The target was a DUF928 domain-containing protein from Cyanophyceae.

Target sequence: MNLVKTPAIPLSLWVGLWVGLSALSPSIALANPTDPSQADSQGAGSWRRFVEFFQREREDRSRGEPGLSRGPDVPPDDSFCIVTPGRREVVWHQQPMFVMQGQVNRMHLRPAWKDLTQPAPATLGTDSATPNADGFVTTRFGNLALEPGAEYEWLFYDTPADDLLYRLPFSIMAAGKERDQIAADLAQMETELAQQGANREAIAQAKAAYFLEKDMPADALHVLFAVANPTPDWVALQSEAIAAICSFPLGL

Starting minibinder: PLMSDRTAEEITADVQAKADANDHEGAAEVIEEARGDPALYDELYRDLVIGILKEILDERERR

All structures and effects described here were computed, and none was measured in an experiment.

## Design 1: T12L

We began with T12L, in the binder's first helix, and predicted binding was essentially unchanged. The threonine had only grazed target W47, and in a shifted pose the leucine only grazed target L3. Neither seemed to contribute much, and the starting design remained the incumbent.

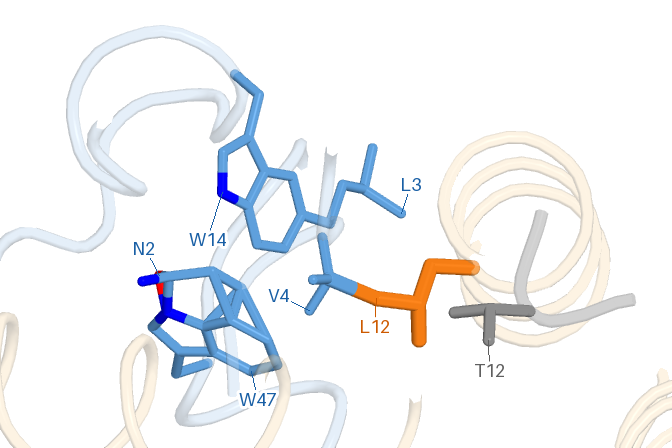
T12L, with the old side chain in gray, the new one in orange, and target residues including L3 and W47 in blue. These views use one predicted model apiece and draw its polar contacts as dashes; the description keeps to bonds found in a majority of the models.

## Design 2: I50T

The mutation I50T, in the third helix, was predicted to boost binding. Isoleucine had rested against target L212, D215 and P217. Threonine kept the L212 contact and formed a hydrogen bond with D215 as the pose adjusted. A side chain with both a methyl and a hydroxyl probably suited this border between greasy and acidic surfaces. I50T was carried forward.

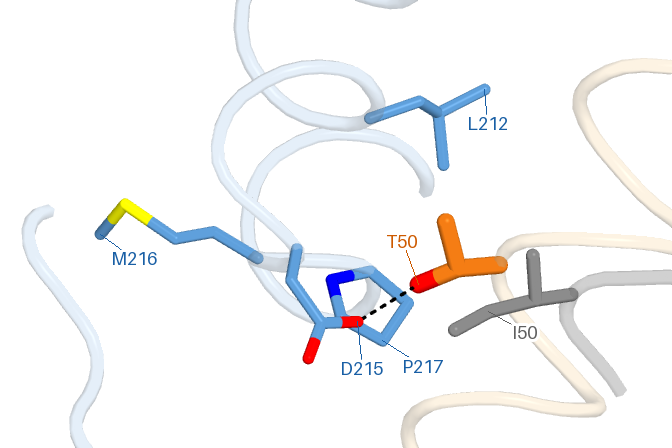
I50T beside target L212, D215, M216 and P217.

## Design 3: N22Y

With N22Y, in the loop after the first helix, predicted affinity was higher. Asparagine had hydrogen-bonded to target R49, whereas tyrosine found no lasting partner. The binder moved: its V15 and Q16 gave up contacts around target S46 and W47, its H24 and A28 settled on target F248, and its Y41 met target G251. The benefit may therefore have come from repositioning. I50T/N22Y became the incumbent.

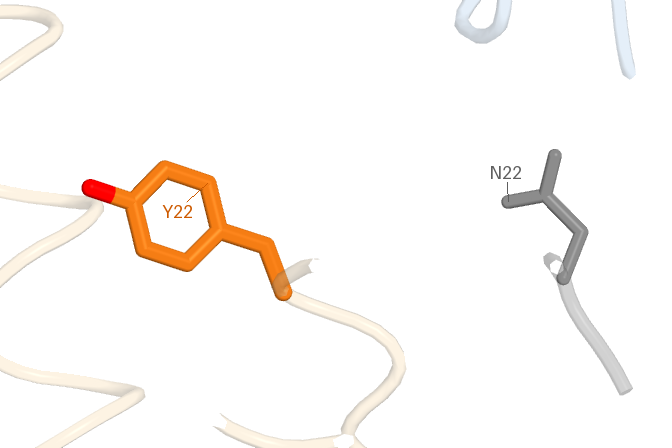
N22Y, with the old binder overlaid on the new pose and no target residue near enough to draw.

## Design 4: R35E

R35E, in the loop before the third helix, left predicted affinity about level. Arginine had leaned on target G251 and L252, while glutamate made no consistent contact in the altered pose. That packing was apparently dispensable. The incumbent stayed.

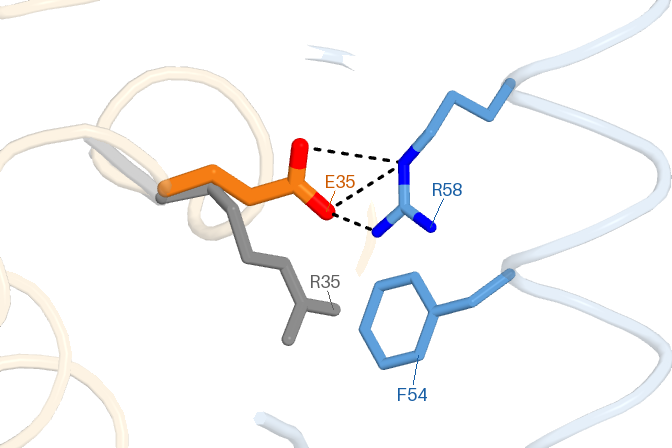
R35E with target F54 and R58, the old binder overlaid on the new pose.

## Design 5: E43Y

Next came E43Y, in the third helix, which made little difference to predicted binding. Neither side chain engaged the target reliably. The pose moved and binder R46 gained a salt bridge and a backbone hydrogen bond with target D215, but without net benefit, so the mutation was dropped.

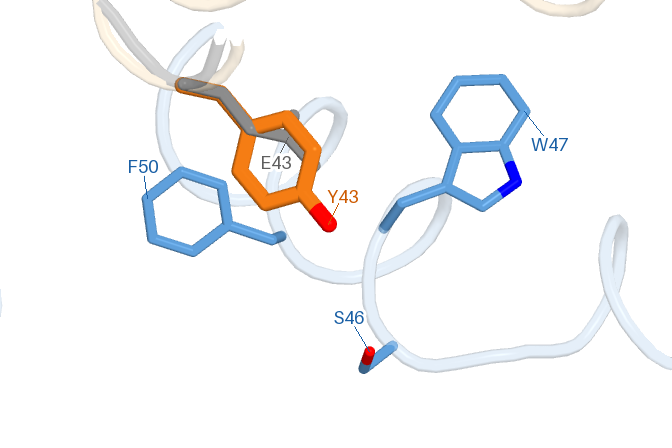
E43Y with target S46, W47 and F50, the old binder superimposed on the new pose.

## Design 6: Y45R

Predicted binding was weaker with Y45R. This third-helix tyrosine had lain across target F248, P249 and L250, hydrogen-bonding to the backbone of F248 and L250. Arginine instead reached the backbone of target I82 and V83 and touched L252, while binder H24 and A28 came off F248. The aromatic ring probably helped hold the target's tail against the binder, and Y45 was retained.

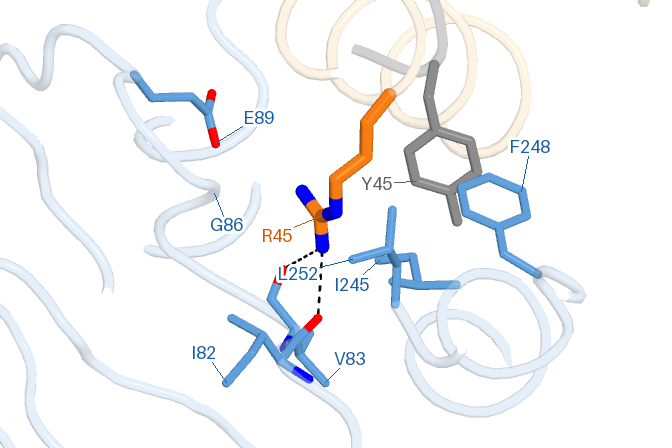
Y45R among target I82, V83, F248 and L252.

## Design 7: R60V

Near the end of the third helix, R60V was predicted to diminish binding. Arginine had formed a salt bridge with target D233, hydrogen-bonded to Q205, and nestled against Q205, W234 and L237. Valine merely brushed Q205 and L237, and the pose changed. It likely lacked both the reach and the polar tip for this site, and the incumbent stood.

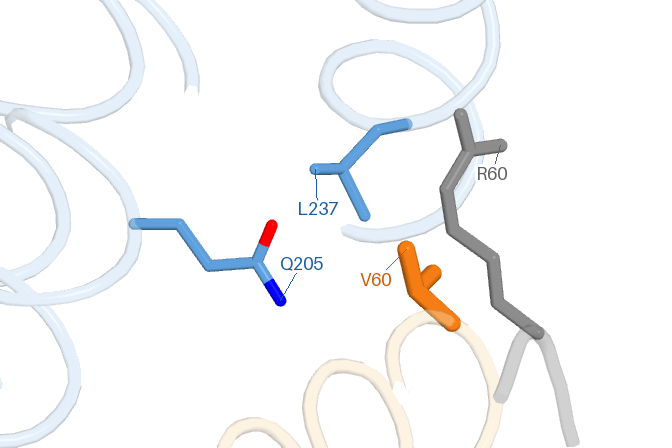
R60V with target Q205 and L237, the old binder overlaid on the new pose.

## Design 8: R60N

At the same position, R60N gave lower predicted affinity than the incumbent. Asparagine preserved the hydrogen bond to target Q205 and the contact with L237, but lost W234 and the D233 salt bridge as the binder shifted. Hydrogen bonding to Q205 was apparently not enough, and the mutation was set aside.

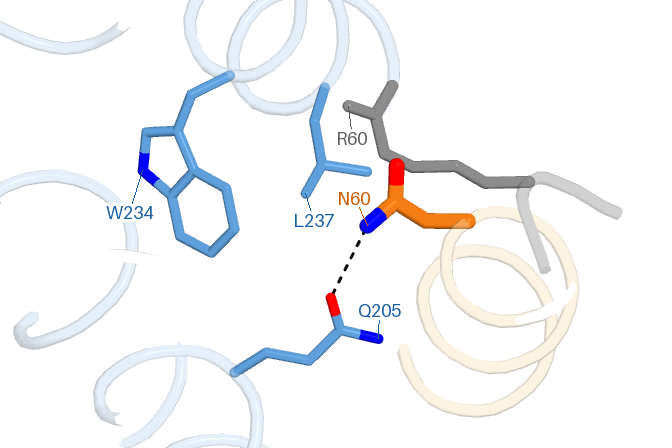
R60N with target Q205, W234 and L237, the old binder superimposed on the new pose.

## Design 9: R60Y

With R60Y, predicted binding was again weaker. In a shifted pose, tyrosine covered target Q205, D233, W234 and L237, yet made neither arginine's salt bridge nor its hydrogen bond. Together, the replacements suggested that this site favored length and positive charge in combination. R60 stayed.

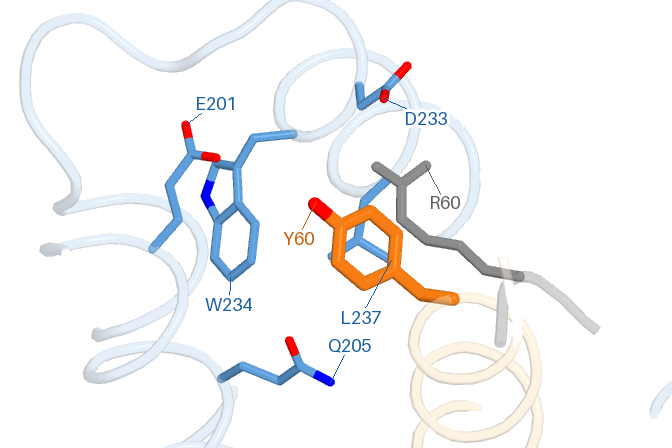
R60Y with target Q205, D233, W234 and L237, the old binder overlaid on the new pose.

## Design 10: D47K

D47K, in the third helix, lowered predicted affinity. Aspartate had sat near the similarly charged target D215, and lysine turned that pairing into a salt bridge, so the local chemistry did not explain the result. The binder also moved, losing contacts with target F248 and G251 while regaining others around W47. That exchange may have outweighed the bridge, and D47 was kept.

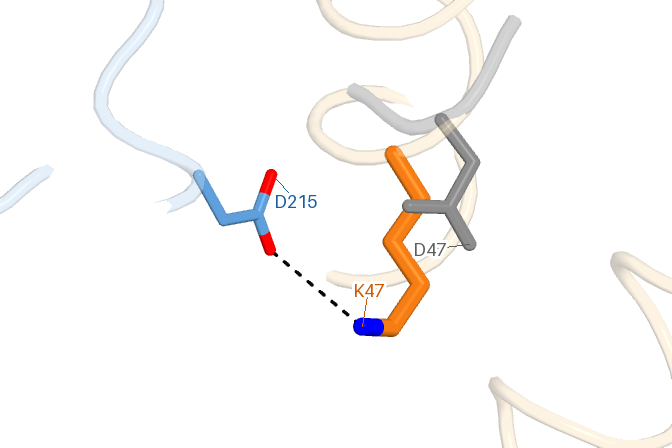
D47K beside target D215, the old binder laid over the new pose.

## Design 11: D42Y

Early in the third helix, D42Y was predicted to diminish binding sharply. Aspartate had formed salt bridges with target R87 and R88. Tyrosine still touched and hydrogen-bonded to R87 and reached L252, but the bridges disappeared and the hold on target F248 loosened. This basic loop seemed to call for a negative charge. The incumbent was unchanged.

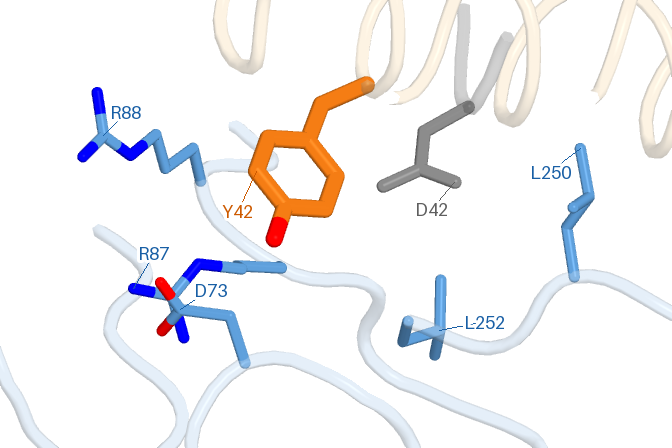
D42Y among target R87, R88, L250 and L252.

## Design 12: E25R

Predicted affinity held roughly steady with E25R, in the second helix. Glutamate had rested on target F248, which arginine only skimmed. Neither the charge nor that contact appeared important, and the mutation was not carried forward.

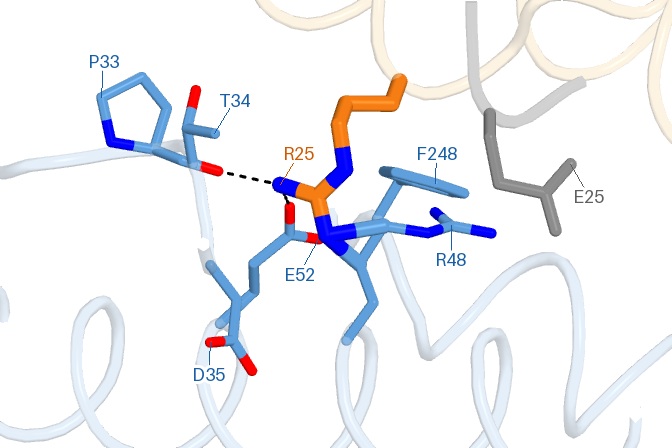
E25R with target residues including D35, E52 and F248.

## Design 13: K54Y

For K54Y, in the third helix, predicted binding was much weaker. Lysine had stretched along target L212 and E213, forming a salt bridge with the latter. Tyrosine kept L212 and met target L11, but could not pair charges with E213, and contacts with target F248 and G251 were lost as the binder moved. The missing bridge probably contributed, and K54 remained.

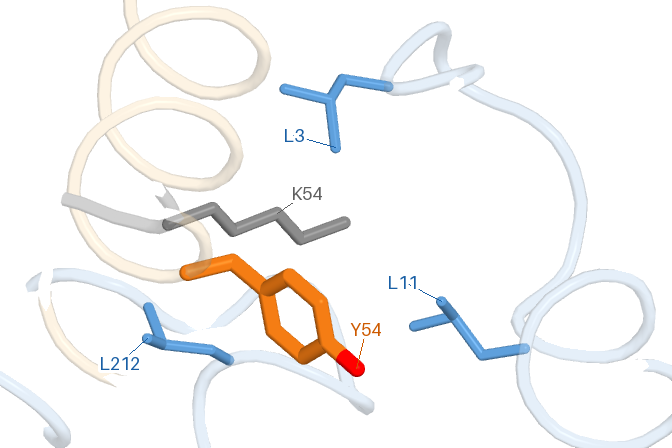
K54Y with target L3, L11 and L212, the old binder overlaid on the new pose.

## Design 14: L53Y

One position earlier, L53Y produced far lower predicted affinity. Leucine had fitted against target L212 and L221. Tyrosine also reached A208, A220 and L224, but binder Y41 and Y45 lost their hydrogen bonds to the backbone of target G251 and L250. A bulky ring with a hydroxyl may have crowded this hydrophobic patch and displaced the helix. The incumbent kept its leucine.

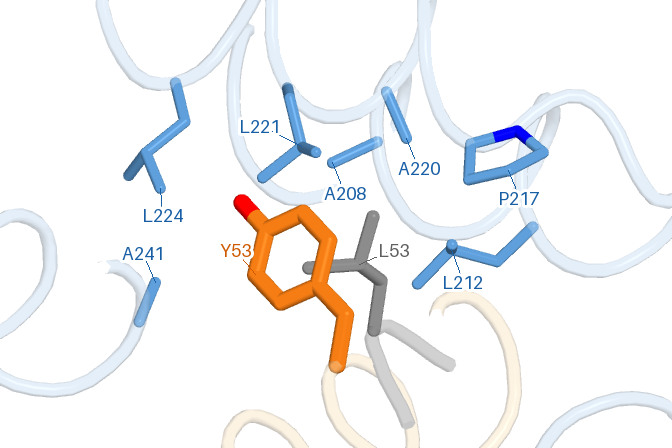
L53Y among target A208, L212, A220, L221 and L224.

## Design 15: R35F

Back in the loop before the third helix, R35F was predicted to diminish binding greatly. Phenylalanine traded arginine's contacts with target G251 and L252 for L250, and binder H24, A28 and Y45 lost interactions with target F248. Since glutamate had been tolerated here, removing arginine was an unlikely cause. More plausibly, the ring encouraged a less favorable arrangement at the target's tail. The mutation was discarded.

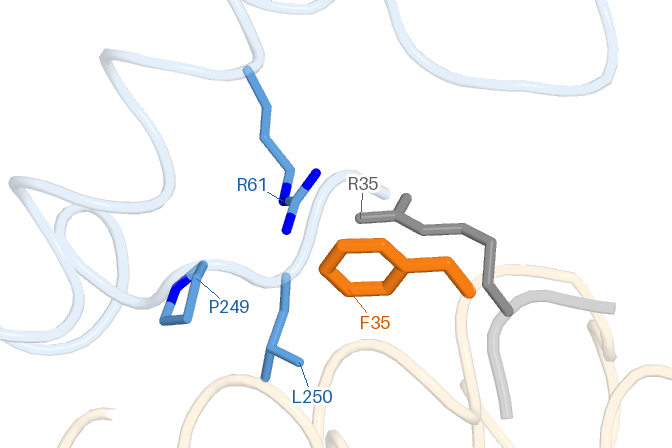
R35F with target R61, P249 and L250, the old binder superimposed on the new pose.

## Design 16: E61D

E61D, near the binder's C-terminus, made predicted binding much weaker. Glutamate had hardly reached target Q205, whereas the shorter aspartate hydrogen-bonded to it, so the local contacts offered no explanation. The accompanying shift, which took binder H24 and A28 off target F248 and binder Y41 off target G251, may have mattered more. The incumbent held.

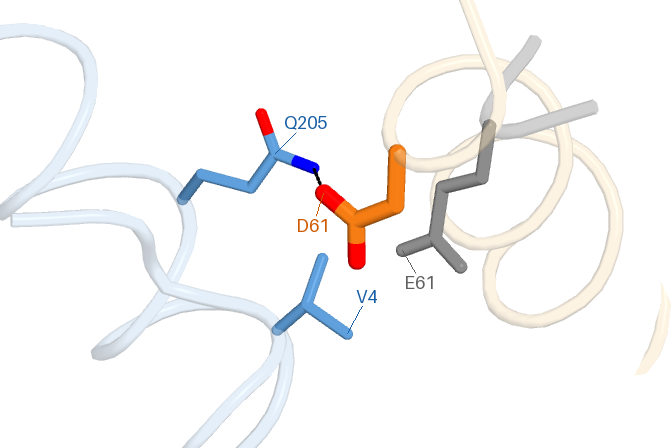
E61D with target V4 and Q205, the old binder overlaid on the new pose.

## What the predictions favored

The best design overall was I50T/N22Y, with far stronger predicted binding than the start and a confidently modelled interface.

Final sequence: PLMSDRTAEEITADVQAKADAYDHEGAAEVIEEARGDPALYDELYRDLVTGILKEILDERERR

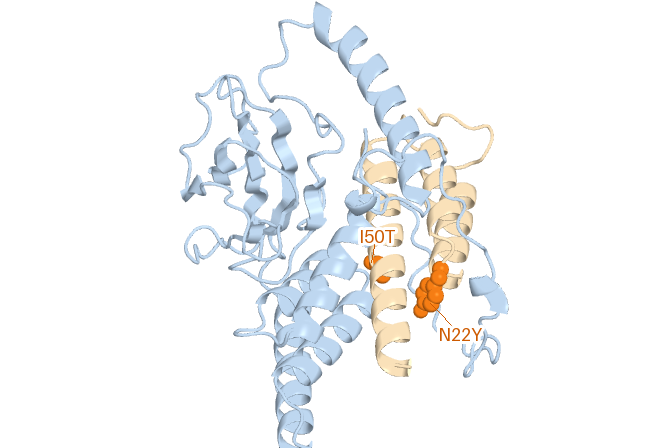
The whole final complex, with the target in pale blue, the binder in pale orange, and binder Y22 and T50 as orange spheres.

The predictions favored a binder whose third helix carried most of the interface, with charges matched to the target: an acid at position 42 for target R87 and R88, lysine at 54 for target E213, and a long, positive arginine at 60 for target D233 and Q205. Between them, they preferred leucine at 53 against target L212 and L221, and a small, polar threonine at 50 beside target D215.

They also favored a hold on the target's tail, with an aromatic tyrosine at binder position 45 and binder H24 and A28 on target F248, an arrangement that appeared with tyrosine at 22. That H24 and A28 packing vanished in nearly every design with weaker predicted binding, although this did not establish cause.

Binder positions 12, 25 and 43 tolerated the mutations tried, and 35 accepted glutamate. The changes to avoid, by these predictions, were removing the matched charges, putting arginine at 45, and placing an aromatic ring at 35 or 53. D47K and E61D added a caution: a new salt bridge or hydrogen bond could still accompany lower predicted affinity when the whole pose changed.